# A helical minibinder against a winged helix-turn-helix regulator

A histidine, set between a glycine and a proline in a short loop, lay at the centre of the site. The target was a winged helix-turn-helix transcriptional regulator, and the starting design was an 85-residue minibinder with two helices flanking that loop. However plausible they appear, all structures and binding effects described here were computed, not measured.

Target sequence: MDTMQKLSQERVEFAANMFKLLGHPLRLRIVELLDLQGEMTVTEIQTAVEEPQSTVSIYLNRMKTVGLLTSRREGNQSFYTLAEPKLRTLLDCLRGCPLDE

Starting binder: SERRRRFLRRLRAVFRTQLRRSAKAERELRRVLRRMEERGPEETEEERREDLREIDRIMERMDKIDDEAEEAFREVFRAYYESAR

The two are predicted to dock like this:
């Protein structure tokens, strides 16, 4: 396998992994919110998605573990942002498609 | 170009299928979490262990859905990149 073919494979693997991770309705909603707002607290995310704290906490922890999100702590609040800058490019590929309809 | 439009159509179809399958599993997860929250401090140790085991099973099913979707995404991307020059 030559160098160009290996690089092509790595791009395929990265893209496939990222779309896999985004392919959950609540995860996608949270990622879209953070794409628009940049950074949000847990409480802000809870209000926007209208889900209980226990549900949001499980999703945020999982999304951090799989590499979709990162967080920072300031005082007694946690602030979440998108961890992967290329996520915005991938989200653009999905725009204009009636995914929810 | 027609090649790019076909690629985007296939990509979005795989993504839509994954969203639909994941949505079913997400509804099941939210049902369990809602039940745990409604029980609150009156939840017994046995009930808590049962609920946690159910959450684990649902998460494992989500992972399997993800693995299957990832393979489909690989095929879409592989076909596109291999046909590109």
């Amino acid at each position: 396998m030559d160098t160009m073919q290996k690089l092509s494979q790595e791009r395929v693997e990265f893209a496939a992994n990222m779309f896999k991770l985004l392919g959950h309705p609540l995860r996608l909603r949270i990622v879209e919110l953070l794409d628009l707002q940049g950074e949000m607290t847990v409480t802000e995310i809870q209000t926007a998605v209208e889900e209980p704290q226990s549900t949001v906490s499980i999703y945020l922890n999982r999304m951090k573990t799989v590499g979709l999100l990162t967080s920072r702590r300031e005082g007694n609040q946690s602030f979440y942002t998108l961890a992967e800058p290329k996520l915005r490019t991938l989200l653009d590929c999905l725009r204009g498609c009636p995914l929810d309809e | 170009s027609e090649r790019r439009r076909r690629f985007l159509r296939r990509l979005r179809a795989v993504f839509r299928t994954q969203l639909r399958r994941s949505a079913k599993a997400e509804r099941e997860l939210r049902r369990v979490l809602r039940r745990m929250e409604e029980r609150g401090p009156e939840e017994t140790e046995e009930e808590r262990r049962e609920d946690l085991r159910e959450i684990d099973r649902i998460m494992e099913r989500m992972d399997k859905i993800d693995d299957e979707a990832e393979e489909a995404f690989r095929e879409v991307f592989r076909a596109y990149y291999e046909s590109a020059r």

The target's His24 met both binder helices. On one side of it lay a hydrophobic surface around Phe19 and Leu94; on the other, a more polar stretch including Glu51, Thr55 and Tyr59. Each candidate was made from, and compared with, the parent sequence, meaning the best design so far. All substitutions were in the binder.

## The histidine loop and its flanks

Leucine in place of Glu26, lysine in place of Arg30 and leucine in place of Glu70 made for a worse predicted binder. Lys30 kept the salt bridge to the target's Glu51. The leucines, however, gave up hydrogen bonds to the target's Leu26 backbone and Tyr59, and a salt bridge to its Lys20, which may explain the decline.

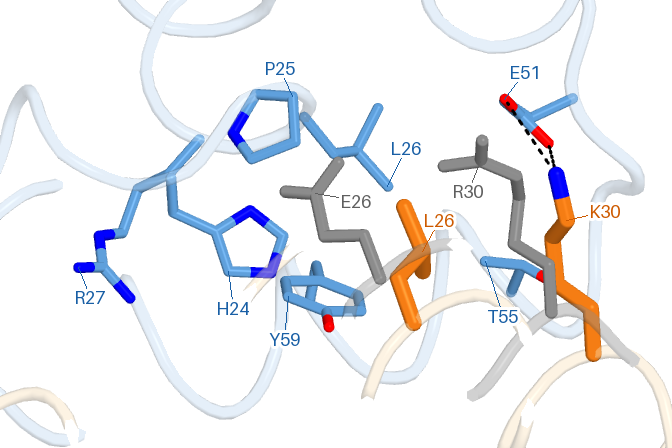
Binder positions 26 (leucine) and 30 (lysine) near target His24, Glu51 and Tyr59, with old side chains gray, new ones orange and target residues blue. Throughout, dashed lines are the polar contacts of just the one model drawn; the discussion ignores those that don't recur across predictions.

With serine in place of Leu33 and methionine in place of Phe77, computed binding was comparable to the parent's. Serine traded nonpolar contact with the target's Thr55 and Ile58 for hydrogen bonds to Ser54 and Thr55. Methionine still met the target's Val12 and Ala15, though not Phe19. The parent was retained.

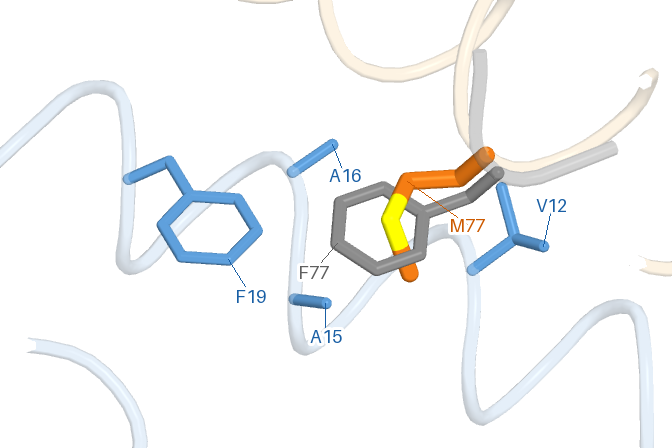
Methionine in place of binder Phe77, beside target Val12, Ala15 and Phe19.

Arginine in place of Gln18 and leucine in place of Glu37 were expected to weaken the complex greatly. Arg18 added hydrogen bonds to the target's Gly23 and His24, while Leu37 lost one to Ser54 and rested against Pro52. These contacts did not explain so large a fall.

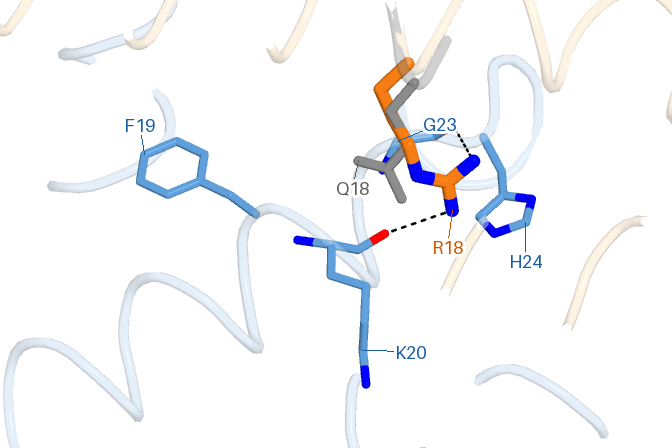
Arginine in place of binder Gln18, beside target Lys20, Gly23 and His24.

Lysine in place of each of Leu11, Glu26 and Arg74 left predicted affinity far lower, and the binder could not be placed reliably. In the parent, Leu11 lay against the target's Phe19, Glu26 hydrogen-bonded beside the loop, and Arg74 paired with the target's Glu13. A charge beside Phe19 was one possible cause.

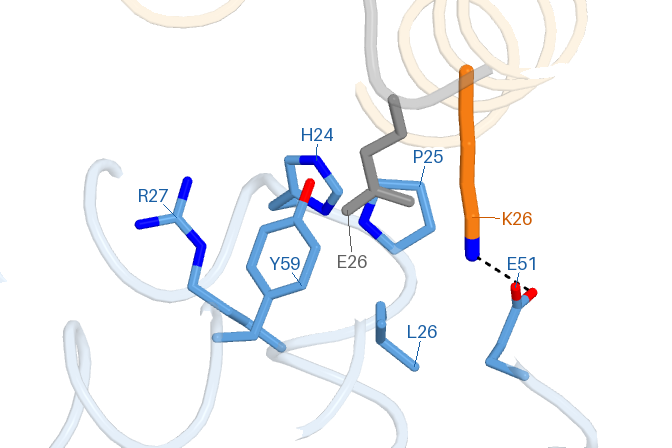
Lysine in place of binder Glu26, near target His24, Leu26 and Tyr59.

## The hydrophobic surface and the polar edge

Introduced together, tyrosine in place of Arg12, tryptophan in place of Phe15 and aspartate in place of Phe77 severely compromised modelled affinity. No dependable complex emerged. Phe15 had nestled among the target's Phe19, Leu22, Leu28 and Leu94, where a larger ring might not fit, and aspartate brought a charge to the nonpolar patch around Val12.

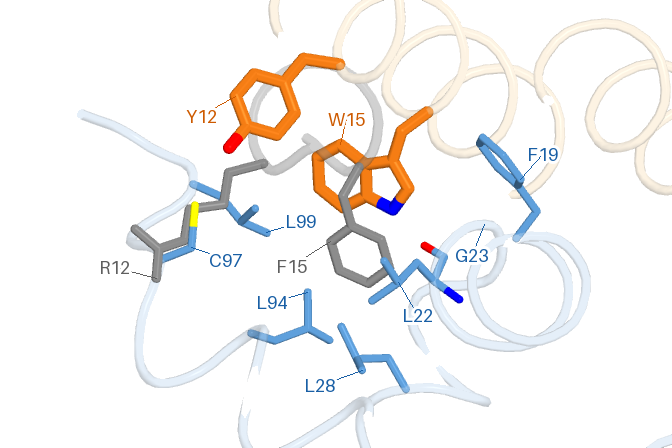
Binder positions 15 (tryptophan) and 12 (tyrosine), near target Leu22, Leu94 and Cys97.

With isoleucine in place of Leu11, valine in place of Leu19 and tryptophan in place of Glu37, the binder was predicted to hold on far more loosely. Ile11 preserved contact with the target's Phe19, but the shorter Val19 no longer reached His24 or Leu28, and Trp37 merely grazed Ser54. Poorer coverage of the loop may have contributed.

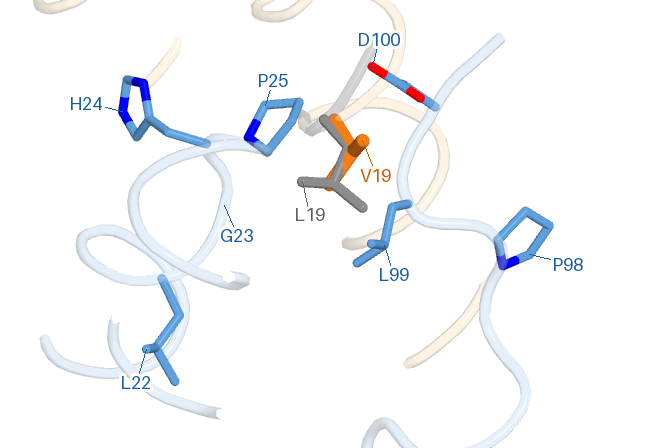
Valine in place of binder Leu19, beside target Gly23, His24 and Pro25.

Lysine in place of both Glu26 and Arg30, with glutamine in place of Met62, made for an essentially unchanged predicted binder. Both lysines paired with the target's Glu51, perhaps offsetting the lost hydrogen bonds of Glu26, and Gln62 stayed against His24. The parent stood. Since Lys26 was tolerated here, suspicion for the earlier triple-lysine result shifted toward positions 11 and 74.

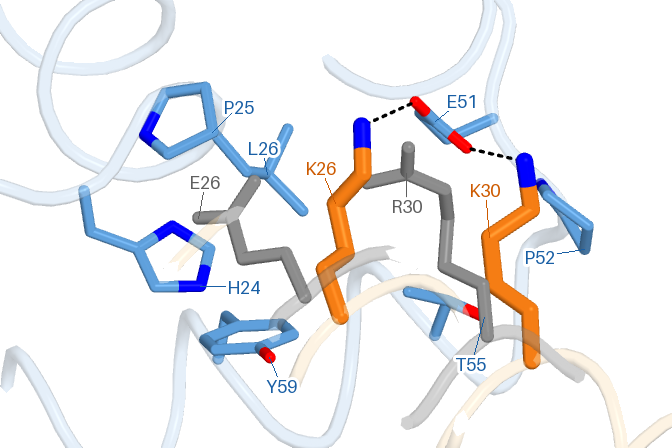
Lysines in place of binder Glu26 and Arg30, near target Glu51, Thr55 and Tyr59.

The computed effect of tyrosine in place of Phe15, asparagine in place of Ala23 and arginine in place of Glu26 was a steep reduction in binding. The binder's position became uncertain. Tyrosine may have forced a hydroxyl among the target's leucines, or asparagine may have crowded its Pro25, which the small alanine had touched.

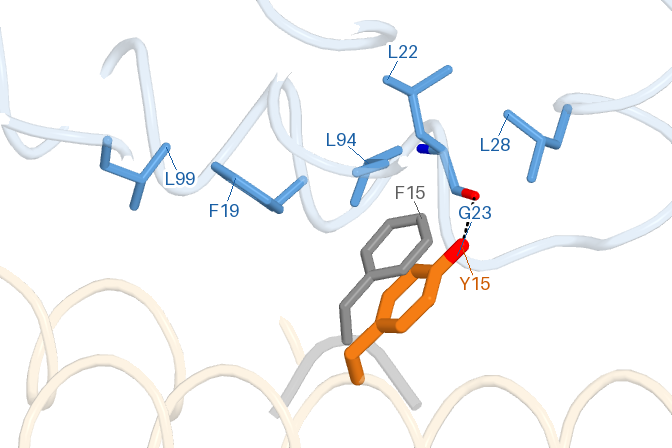
Tyrosine in place of binder Phe15, among target Phe19, Leu22, Leu28 and Leu94.

## The charged contacts and their neighbours

Methionine in place of Arg30 and lysine in place of Glu70 were expected to leave the complex about as stable, so the parent was kept. Met30 lost the salt bridge to the target's Glu51 but touched its Leu26. Position 70 sat between the target's Glu13 and Lys20, so reversing its charge apparently just exchanged the attracting and repelling partners.

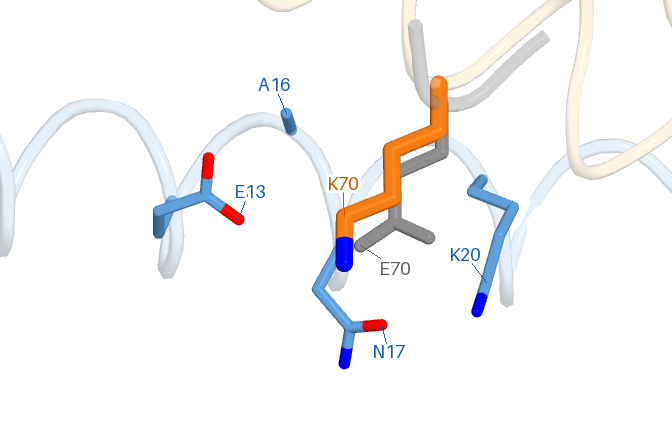
Lysine in place of binder Glu70, near target Glu13 and Lys20.

Asparagine in place of Arg30 and serine in place of Leu33 left predicted affinity about where it was. Asn30 hydrogen-bonded to the target's Glu51 and Thr55, and Ser33 to Thr55. This edge seemed to accept small polar groups as readily as longer side chains. Neither substitution was carried forward.

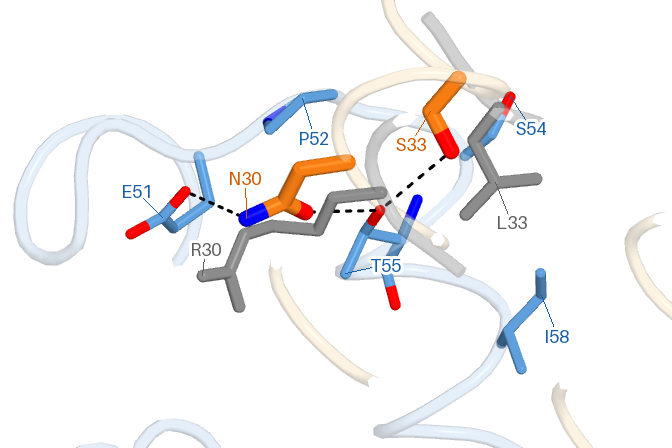
Binder positions 30 (asparagine) and 33 (serine), beside target Glu51, Pro52 and Thr55.

Valine in place of Leu19 and glycine in place of Glu26 badly compromised computed affinity and left no trustworthy arrangement of the chains. Both original residues had touched the target's His24 and Pro25. Shortening them probably removed support for the loop, and both replacements are also poorer helix formers.

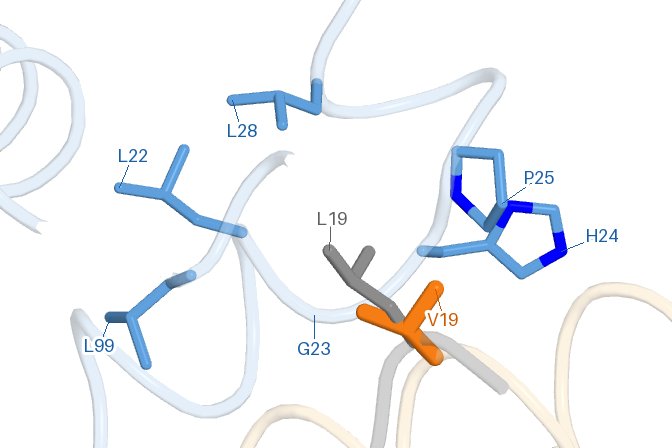
Valine in place of binder Leu19, near target His24, Pro25 and Leu28.

With alanine in place of Leu29 and arginine in place of Glu70, the modelled grip was much looser. Ala29 lost contact with the target's Tyr59. Arg70 lay near the like charge of the target's Lys20 without the compensating bridge to Glu13 that lysine had made. Either change could have been responsible.

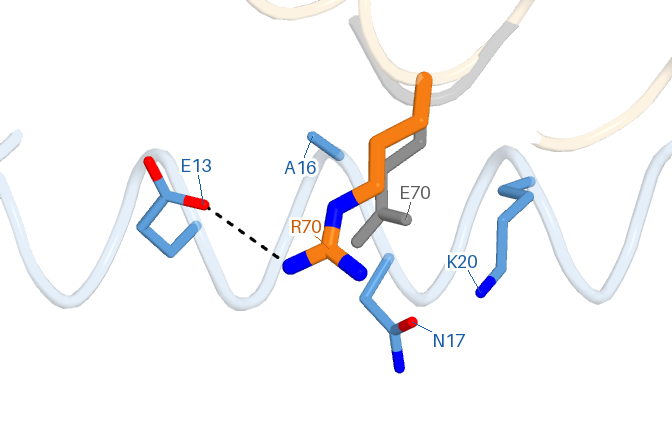
Arginine in place of binder Glu70, near target Glu13 and Lys20.

Lysine in place of Arg16 and isoleucine in place of Glu37 made for a far worse predicted binder. Position 16 lost its faint contact with the target's Pro98 and Leu99, and Ile37 exchanged the hydrogen bond to Ser54 for contact with Pro52. Such small changes left the size of the drop unexplained.

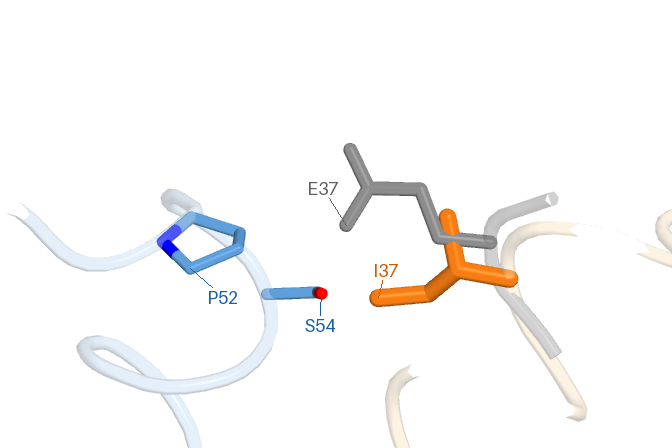
Isoleucine in place of binder Glu37, beside target Pro52 and Ser54.

## The second helix and the cysteine-bearing segment

With phenylalanine in place of Met59 and leucine in place of Phe77, computed binding improved. Methionine had only brushed the target's Ile58, whereas the new ring lay against its Arg62. Leu77 kept the target's Val12, Ala15 and Phe19 and added Ala16. Closer nonpolar fit was a plausible reason, though neither substitution was tested alone. This candidate became the parent sequence.

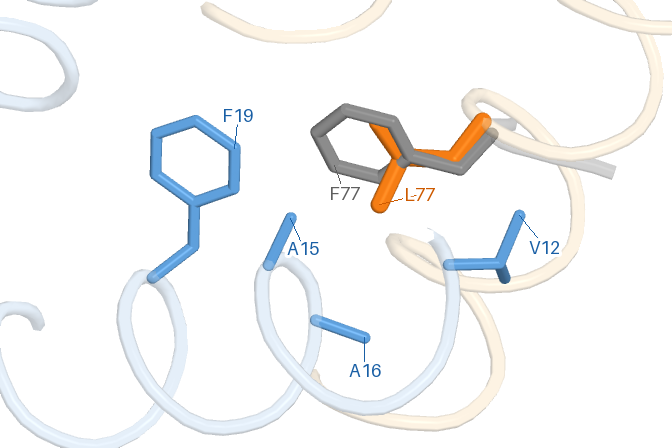
Leucine in place of binder Phe77, beside target Val12, Ala15, Ala16 and Phe19.

Arginine in place of Glu37, aspartate in place of Glu70 and alanine in place of Phe73 were expected to weaken the complex sharply. The binder shifted on the target. Arg37 still hydrogen-bonded to the target's Ser54, but Asp70 and Ala73 both lost Ala16 and Lys20, including the salt bridge. The shorter side chains probably left the second helix poorly seated.

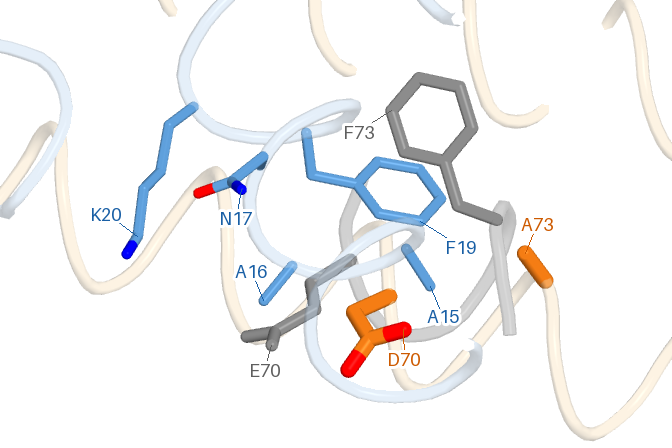
Binder positions 70 (aspartate) and 73 (alanine), near target Ala16, Phe19 and Lys20.

Arginine in place of Phe73 and lysine in place of Arg74 left predicted affinity much lower, with no credible binding geometry. The ring had covered the target's Ala16, Phe19 and Lys20, an unpromising setting for a positive charge. Lysine may also have substituted poorly for arginine against the target's Val12 and Glu13.

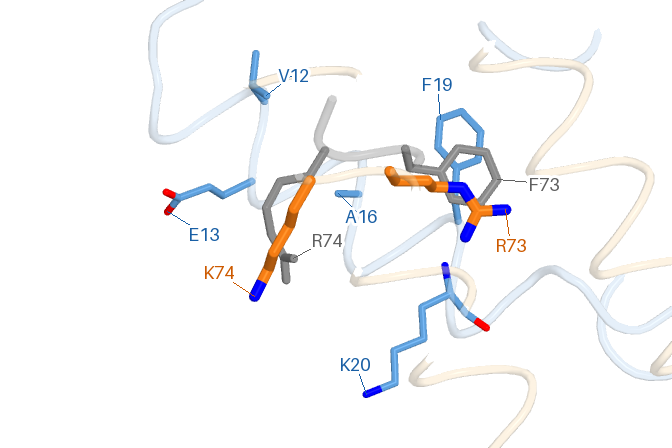
Binder positions 73 (arginine) and 74 (lysine), near target Glu13, Phe19 and Lys20.

Glycine in place of Arg12, glutamine in place of Ser22 and glutamate in place of Met62 improved modelled affinity. Glu62 hydrogen-bonded to the target's His24 and Tyr59, where methionine had only touched His24. Gln22 stayed against that histidine but lost serine's bond to the Gly23 backbone. Gly12 gave up a bond to the target's Cys93 backbone, while the binder's Leu8 and Leu11 now reached Cys97. Glu62 offered a likely, though unisolated, explanation, and all three substitutions were kept.

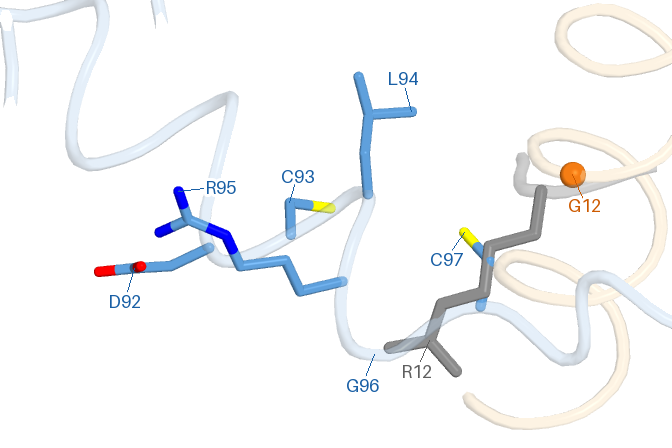
Glycine in place of binder Arg12, near target Cys93, Leu94 and Cys97.

## What the target asked of a binder

That candidate was the best overall, carrying Gly12, Gln22, Phe59, Glu62 and Leu77. Its interface was predicted with confidence.

Final binder: SERRRRFLRRLGAVFRTQLRRQAKAERELRRVLRRMEERGPEETEEERREDLREIDRIFEREDKIDDEAEEAFREVLRAYYESAR

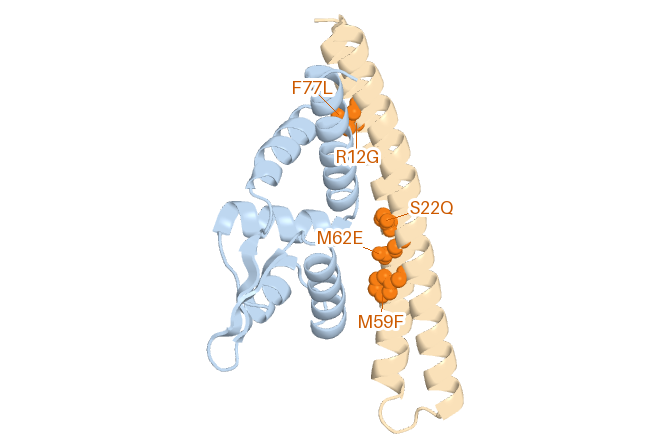
The whole final complex, with the target pale blue, the binder pale orange and side chains that differ from the start as orange spheres.

Because substitutions came in groups, the preferences at single positions were inferences. The predictions favored a nonpolar core of binder residues: Leu11 and Phe15 on the target's Phe19 and Leu94 surface, Leu19 over its histidine loop, and Phe73 and Leu77 around its Ala16 and Phe19. Across the loop, they favored the binder's Leu29 and Phe59 against the target's Tyr59, with Glu62 hydrogen-bonding to that tyrosine and His24.

At the margins, the predictions favored keeping the binder's Arg74 opposite the target's Glu13, and accepted glutamate or lysine at position 70. Binder positions 30 and 33 tolerated varied chemistry, including small polar residues. The changes to avoid were those found only in much weaker predicted binders: charges at binder positions 11, 73 or 77, larger rings at 15, smaller side chains at 19, 29 or 73, and, for reasons the contacts did not settle, every replacement tried for Glu37.